Researcher: The target is a SKP1-like protein from Pentapetalae: MSSTRKITLKSSDGETFEVDEAVALESQTIKHMIEDDCADSGIPLPNVTSKILAKVIEYCKKHVDAAAAEEKPNEDELKSWDSEFVKVDQATLFDLILAANYLNIKNLLDLTCQTVADMIKGKTPEEIRKTFNIKNDFSPEEEEEVRRENQWAFE

The starting minibinder is: PIFSAEELEELRSLFRRLQRKLKQLEFVEESEDADSPAARRRYEELEQEIQELADQIIQIIEDYEARNQ

A model of the two together, with the target as the first chain:
Amino acid sequence: MSSTRKITLKSSDGETFEVDEAVALESQTIKHMIEDDCADSGIPLPNVTSKILAKVIEYCKKHVDAAAAEEKPNEDELKSWDSEFVKVDQATLFDLILAANYLNIKNLLDLTCQTVADMIKGKTPEEIRKTFNIKNDFSPEEEEEVRRENQWAFE
Amino acid sequence: PIFSAEELEELRSLFRRLQRKLKQLEFVEESEDADSPAARRRYEELEQEIQELADQIIQIIEDYEARNQ
């Protein structure tokens, strides 16, 4: 049976997460801290918010569980799960890129970068607009600024 | 291999600029006079700007991917 050692991770906004060591080892950054005996009092992650860290842990746990399953996982099933995992707004997708980069989680970084590339590459501006979630966090001031900047076109 | 801090900041800036241009494209397309010559010209300008931003984002990603090959 695998070890049940727990690793405590501390997000930038102060929330703590306990994860199985196997999950933590998906991050090369965290792996090096564990190998240096720097994990006993919790590993601070000053550049990753609790919201994003929860998603990173979800990804890593899914992939660890899939690799450990006694029945071989269907490769397409895991790819389908990954596809659903990255159906997030653009701000979250970018934060996942930052976190995967900081934590050196190559498969997550590859997935999130490929997701950005798929939204853009080979597409017309109209197709890109439809793929991007434009209902994101523009403030009323930003929306008015956009309107003012383009009002001249209707003269 | 990972992104440098400089590459990440550039990517962040390009993303925000792309998002803003896409909102402007939406505004022009949904206006009542979207078919006017001035609106069509603005739409074409926005399309070109969006394509330039998209190309820059793709270049950063492809440079990353090349380092991982």
């Amino acid at each position: 049976m695998s070890s049940t050692r727990k690793i405590t991770l501390k997000s930038s906004d102060g929330e703590t997460f306990e994860v199985d060591e196997a999950v933590a080892l998906e991050s090369q950054t965290i792996k090096h801290m564990i190998e240096d005996d720097c994990a006993d009092s919790g590993i601070p992650l000053p550049n990753v918010t609790s919201k994003i860290l929860a998603k990173v842990i979800e990804y890593c746990k899914k992939h660890v569980d899939a690799a450990a399953a006694e029945e071989k996982p269907n490769e397409d099933e895991l790819k389908s799960w990954d596809s659903e995992f990255v159906k997030v707004d653009q701000a979250t997708l970018f934060d996942l890129i930052l976190a995967a980069n900081y934590l050196n989680i190559k498969n997550l970084l590859d997935l999130t970068c490929q997701t950005v590339a798929d939204m853009i590459k080979g597409k017309t501006p109209e197709e890109i607009r439809k793929t991007f979630n434009i209902k994101n966090d523009f403030s009323p001031e930003e929306e008015e600024e956009v309107r003012r900047e383009n009002q001249w076109a209707f003269e | 291999p990972i992104f440098s801090a400089e590459e990440l900041e550039e990517l962040r800036s390009l993303f925000r600029r792309l998002q803003r241009k896409l909102k402007q494209l939406e505004f022009v397309e949904e206006s009542e006079d979207a078919d006017s010559p001035a609106a069509r010209r603005r739409y074409e300008e926005l399309e070109q700007e969006i394509q330039e931003l998209a190309d820059q984002i793709i270049q950063i990603i492809e440079d990353y991917e090349a380092r991982n090959q």

Modeller: All structures and binding effects here are computed, not measured.

Researcher: What happens with arginine in place of the binder's Leu22?

Modeller: Predicted affinity decreases sharply. Leu22, in helix 1, nestles against the target's Ile128, Arg129 and Phe132. Arginine hydrogen-bonds to Asn133 but loses Ile128. A positive charge probably suits this largely hydrophobic spot poorly, especially beside another arginine.

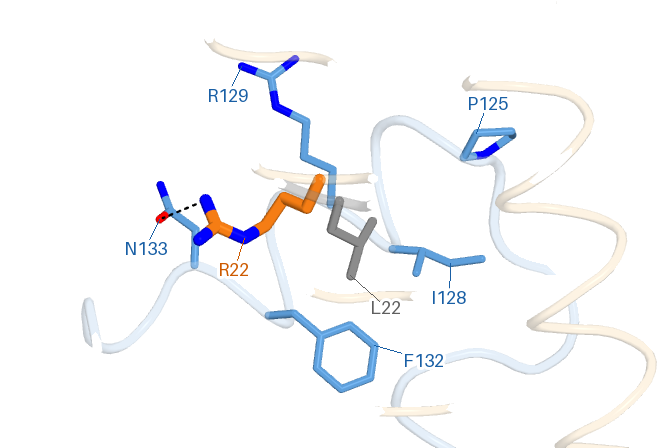
Arginine in place of Leu22 near Ile128, Arg129, Phe132 and Asn133, with the old side chain gray, the new orange and target residues blue. Each close-up shows one of several predicted models, with close polar atoms joined by dashes; the text goes by what most predictions agree on, which may be fewer bonds.

Researcher: And glutamine in place of Phe3, glutamate in place of Lys23 and tyrosine in place of Val28?

Modeller: The ranking holds steady. In the opening loop, Gln3 keeps the backbone hydrogen bond to the target's Asn101 but gives up Leu109 and Cys113. In helix 1, Glu23 loses the salt bridge to Glu143, while Tyr28 hydrogen-bonds to Asn150. New contacts from the binder's Ile2 may help offset the losses.

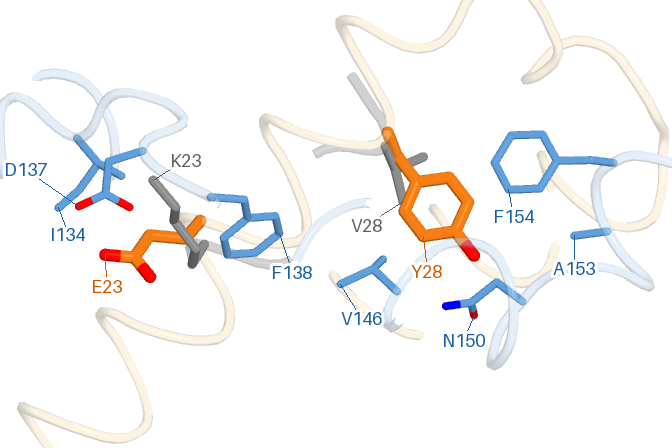
Glutamate at 23 and tyrosine at 28, with target residues including Ile134, Phe138 and Asn150.

Researcher: What about tyrosine in place of Lys23, phenylalanine in place of Gln24 and methionine in place of Ser36?

Modeller: Predicted affinity is essentially unchanged. Both rings lie against the target's Val146, but the salt bridge to Glu143 and a hydrogen bond to Glu149 disappear. Met36, in the connecting loop, finds no lasting partner. Lysine's charge seems dispensable at 23.

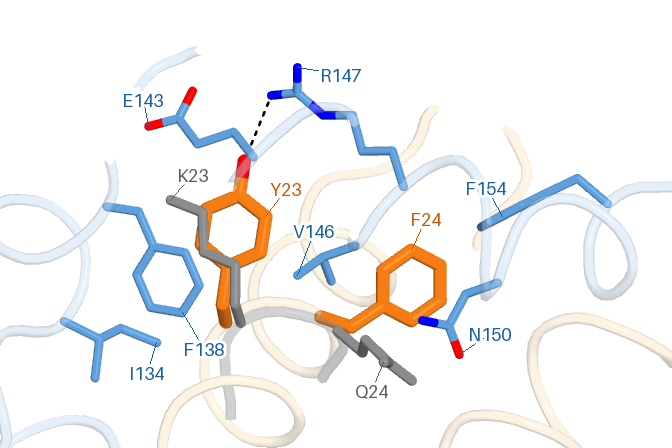
Tyrosine at 23 and phenylalanine at 24, near the target's Phe138, Glu143, Val146 and Asn150.

Researcher: Isoleucine in place of Arg12, tyrosine in place of Gln19 and leucine in place of Ile58?

Modeller: That variant ranks about level. Ile12 adds the target's Leu98, and Tyr19 reaches Gln90 and Ile134 and hydrogen-bonds to Asp137. Leu58, in helix 2, keeps the same neighbors. The broader contact brings no net predicted gain.

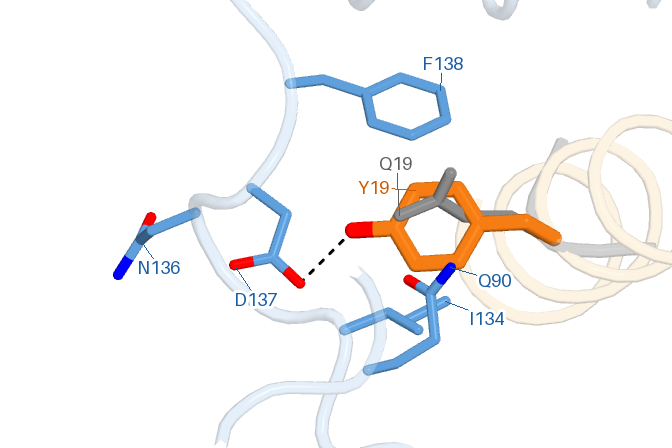
Tyrosine at 19, with the target's Gln90, Ile134, Asp137 and Phe138.

Researcher: How about arginine in place of Leu8, leucine in place of Phe15 and tryptophan in place of Ser36?

Modeller: The combination is computed to be unfavorable. Arg8 only grazes the target's Leu98 and Asn101, where leucine sat snugly, and the smaller Leu15 no longer reaches Val116. Trp36 gains Phe154. Weaker packing along helix 1 is a plausible cause, though no mutation is isolated.

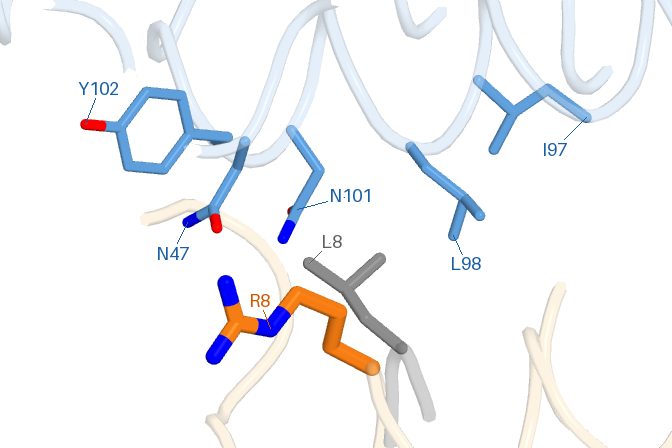
Arginine at 8, near the target's Ile97, Leu98 and Asn101.

Researcher: Asparagine in place of Leu46?

Modeller: The ranking hardly moves. Either side chain at this helix 2 position merely brushes the target's Asn150, so there is probably little to lose.

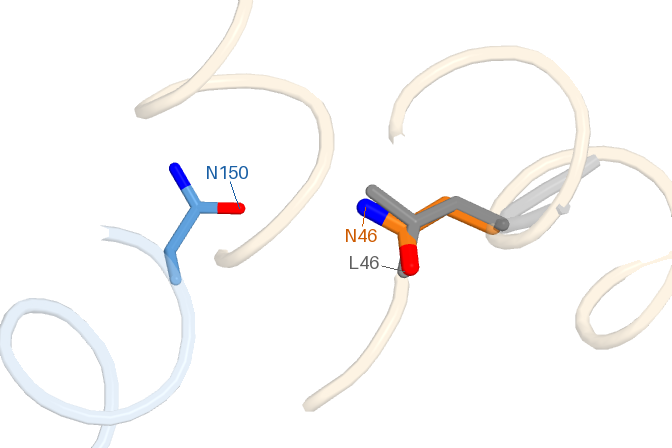
Asparagine at 46, with the target's Asn150.

Researcher: What about tyrosine in place of Phe15, asparagine in place of Asp33 and serine in place of Gln51?

Modeller: Predicted affinity increases, and this becomes the working design. Tyr15 keeps the target's Phe94 and Val116, adds Phe132 and hydrogen-bonds to Gln90. Asn33, in the loop, has no steady contact here, and Ser51 stays peripheral in helix 2. Tyrosine is the likeliest contributor, pairing a hydrophobic ring with a hydroxyl for the polar neighbor, but the mutations arrive together.

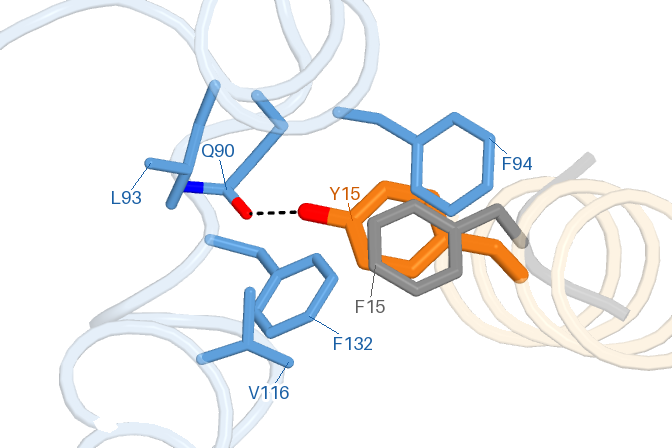
Tyrosine at 15, among the target's Gln90, Phe94, Val116 and Phe132.

Researcher: Glutamine in place of Glu29?

Modeller: The effect is computed to be neutral. Glu29, in helix 1, forms a salt bridge with the target's Arg129 but lies near the like-charged Glu126. Glutamine hydrogen-bonds to Arg129 instead, so lost attraction and relieved repulsion may cancel.

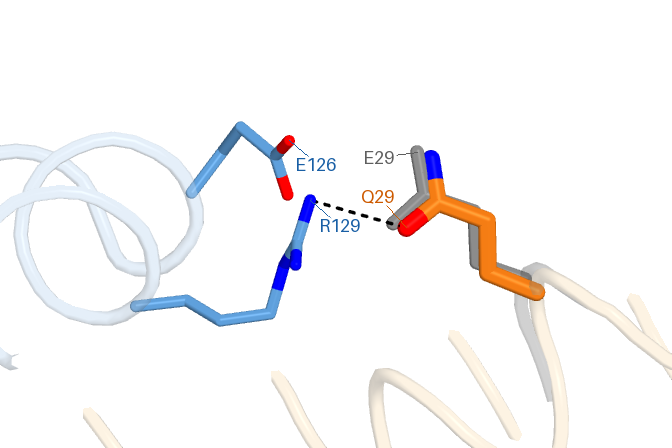
Glutamine at 29, with the target's Glu126 and Arg129.

Researcher: Phenylalanine in place of Leu8, tyrosine in place of Arg16 and aspartate in place of Glu26?

Modeller: This ranks worse. Phe8 adds the target's Ile97 and Asp26 gains a salt bridge to Arg129, but Tyr16 abandons arginine's contact with Phe138 and salt bridge to Glu142. The binder's Tyr15 also loses its packing against Gln90. Those losses may matter, or the ring may crowd position 8.

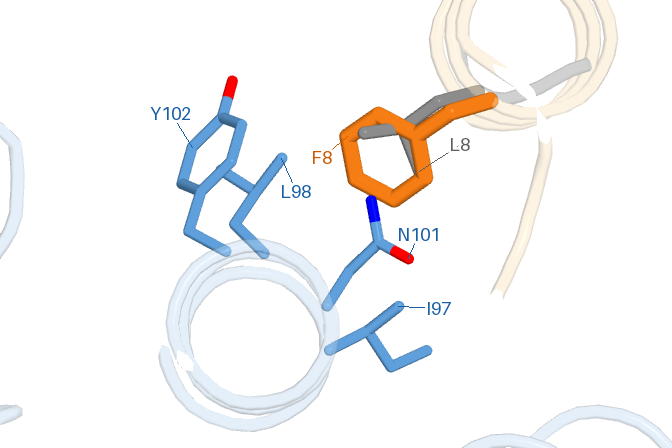
Phenylalanine at 8, near the target's Ile97, Leu98 and Asn101.

Researcher: Arginine in place of Lys23?

Modeller: Predicted affinity stays about the same. Arginine is also long and positive, and preserves the contacts with the target's Ile134, Phe138 and Val146 and the salt bridge to Glu143.

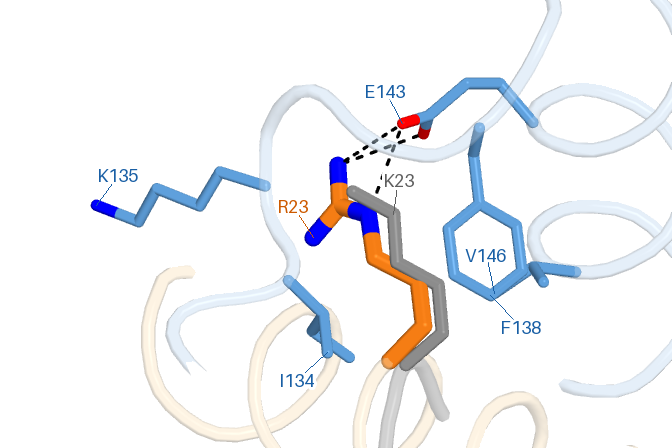
Arginine at 23, with the target's Ile134, Phe138, Glu143 and Val146.

Researcher: Phenylalanine in place of Val28?

Modeller: It ranks no differently. The ring extends valine's contact with the target's Phe154 to Asn150 and Ala153, but the binder's Phe27 loses Asn150 and Ala39 loses Phe154. The added bulk seems mostly to redistribute packing.

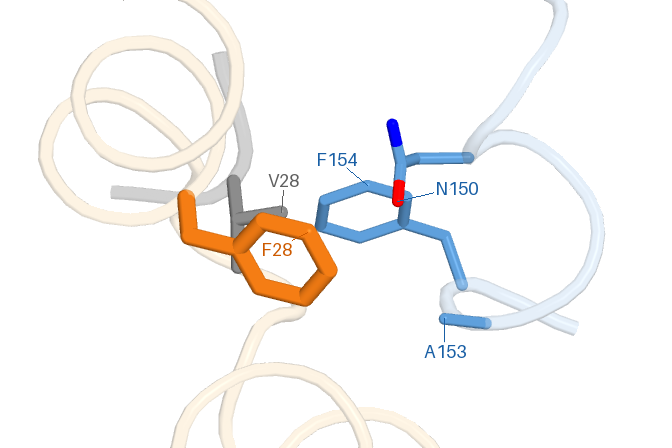
Phenylalanine at 28, beside the target's Asn150, Ala153 and Phe154.

Researcher: And tyrosine in place of Arg42, proline in place of Ala54 and isoleucine in place of Asn68?

Modeller: Together they are computed to be strongly unfavorable. Tyr42 keeps the hydrogen bond to the target's Asn150 and spreads across Trp152 to Phe154, Pro54 meets Ile120, and Ile68 retains Lys106. These contacts don't explain the drop, although the binder's Gln19 loses Asp137 and Phe138. Proline is a suspect because, lacking an amide hydrogen, it could distort the middle of helix 2.

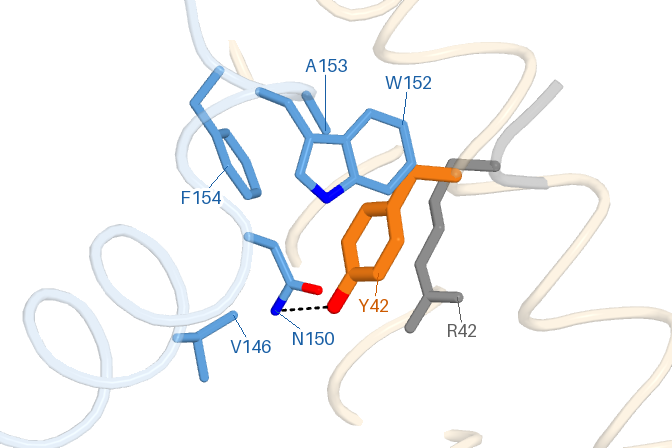
Tyrosine at 42, near the target's Asn150, Trp152, Ala153 and Phe154.

Researcher: Glutamine in place of Ile61?

Modeller: The variant ranks far worse. Ile61, in helix 2, rests against the target's Val116 and Ala117. Glutamine trades both for a hydrogen bond to the backbone of Cys113, and the binder's Tyr15 also loses Val116. That bond apparently cannot repay placing a polar amide in a nonpolar patch.

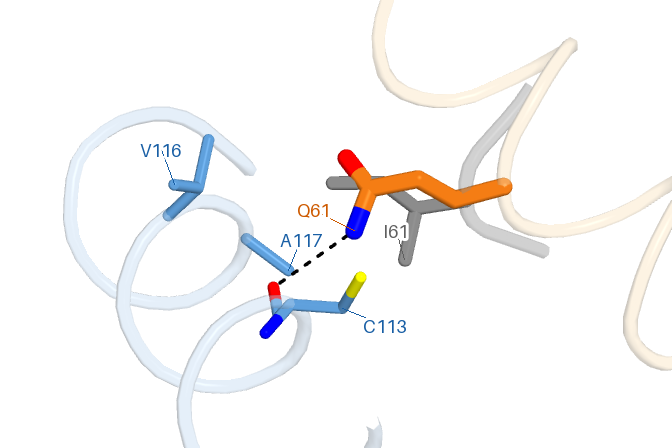
Glutamine at 61, with the target's Cys113, Val116 and Ala117.

Researcher: Threonine in place of Ala39, alanine in place of Tyr64 and glutamine in place of Glu65?

Modeller: Predicted affinity decreases. Within helix 2, Thr39 keeps the target's Phe154 and position 65 remains marginal. Alanine, however, is too short to replace Tyr64's packing against Leu109 or its hydrogen bond to Asp110. That is the likeliest cause, though it is not isolated.

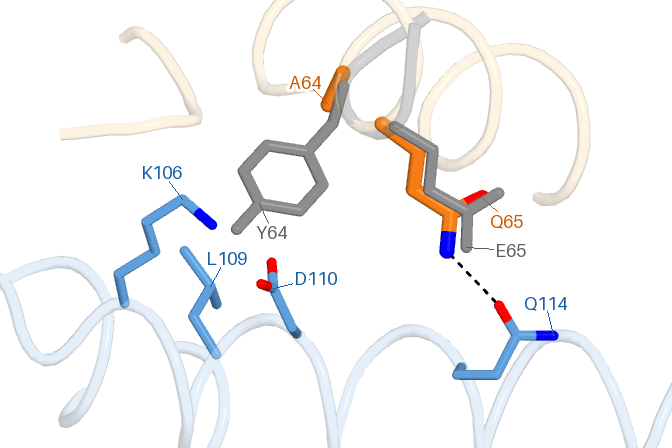
Alanine at 64 and glutamine at 65, near the target's Leu109, Asp110 and Gln114.

Researcher: Phenylalanine in place of Leu11?

Modeller: This single mutation is computed to be favorable and joins the working design. Leu11, in helix 1, touches the target's Phe94, and the ring keeps that contact while reaching Ile97. The binder's Tyr15 also gains a hydrogen bond to the backbone of Gln90. The larger side chain probably fills spare hydrophobic space.

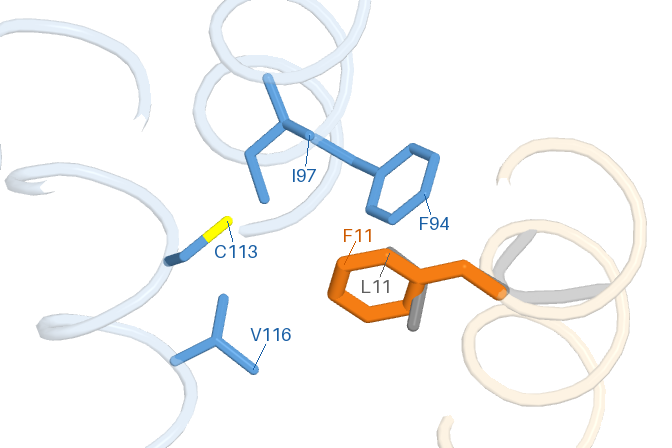
Phenylalanine at 11, with the target's Phe94, Ile97, Cys113 and Val116.

Researcher: With Phe11 present, what about arginine in place of Lys23?

Modeller: The ranking is effectively unchanged. Arginine again reproduces lysine's contacts, including the salt bridge to the target's Glu143, so the two look interchangeable.

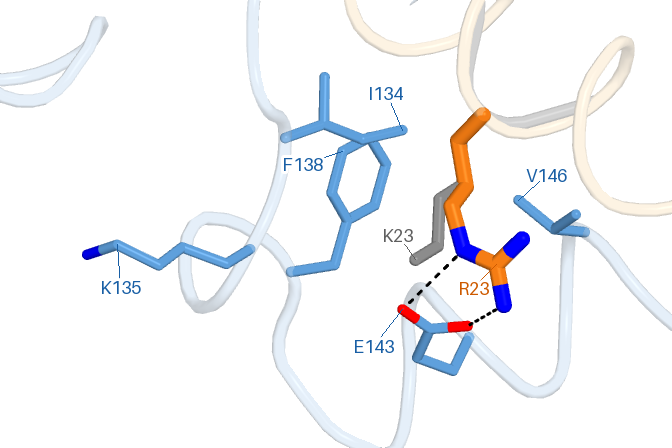
Arginine at 23, near the target's Ile134, Phe138, Glu143 and Val146.

Researcher: Valine in place of Ile2?

Modeller: Predicted affinity barely shifts. Both touch the target's Asn104 from the opening loop, so isoleucine's extra carbon seems unimportant.

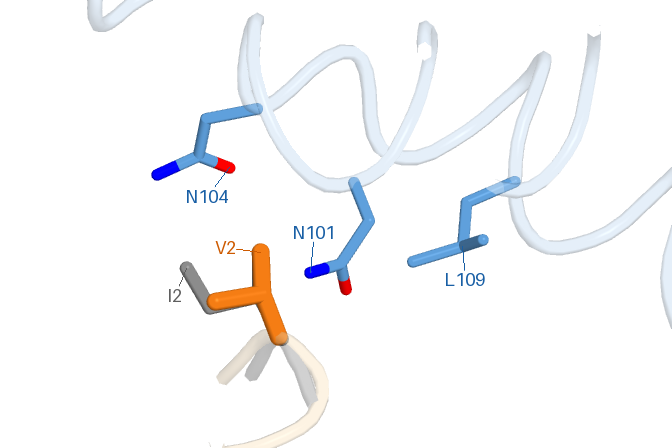
Valine at 2, near the target's Asn101, Asn104 and Leu109.

Researcher: Which design comes out best overall?

Modeller: The working design carrying Phe11, Tyr15, Asn33 and Ser51. It ranks better than the start, with a confidently predicted interface: PIFSAEELEEFRSLYRRLQRKLKQLEFVEESENADSPAARRRYEELEQEISELADQIIQIIEDYEARNQ

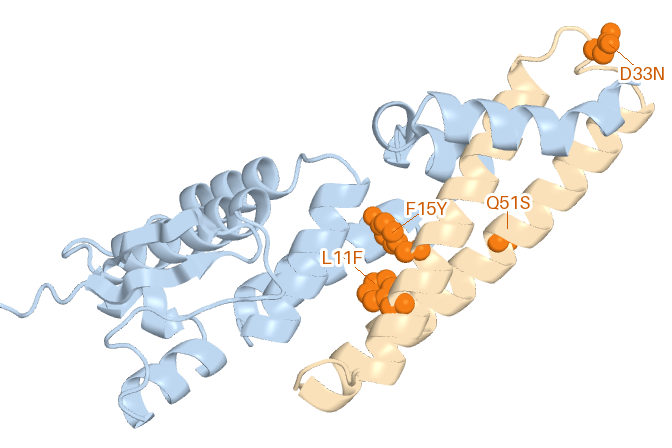
The final complex, with the target pale blue, the binder pale orange and the side chains that differ from the start as orange spheres.

Researcher: What does this target want from a binder?

Modeller: The predictions favor well-fitted hydrophobic side chains along both helices. Single mutations give the clearest evidence: leucine at 22 against the target's Ile128 and Phe132, isoleucine at 61 against Val116 and Ala117, and phenylalanine at 11 against Phe94 and Ile97. Combined variants suggest keeping leucine at 8 and tyrosines at 15 and 64, whose rings pack while their hydroxyls can reach the target's Gln90 and Asp110.

Binder positions 2, 23, 28, 29 and 46 tolerate the changes tried, and extra contacts alone do not ensure higher predicted affinity. The predictions argue against charged or polar side chains at 22 and 61 and, less certainly, against shrinking 15 or 64 or putting proline inside helix 2.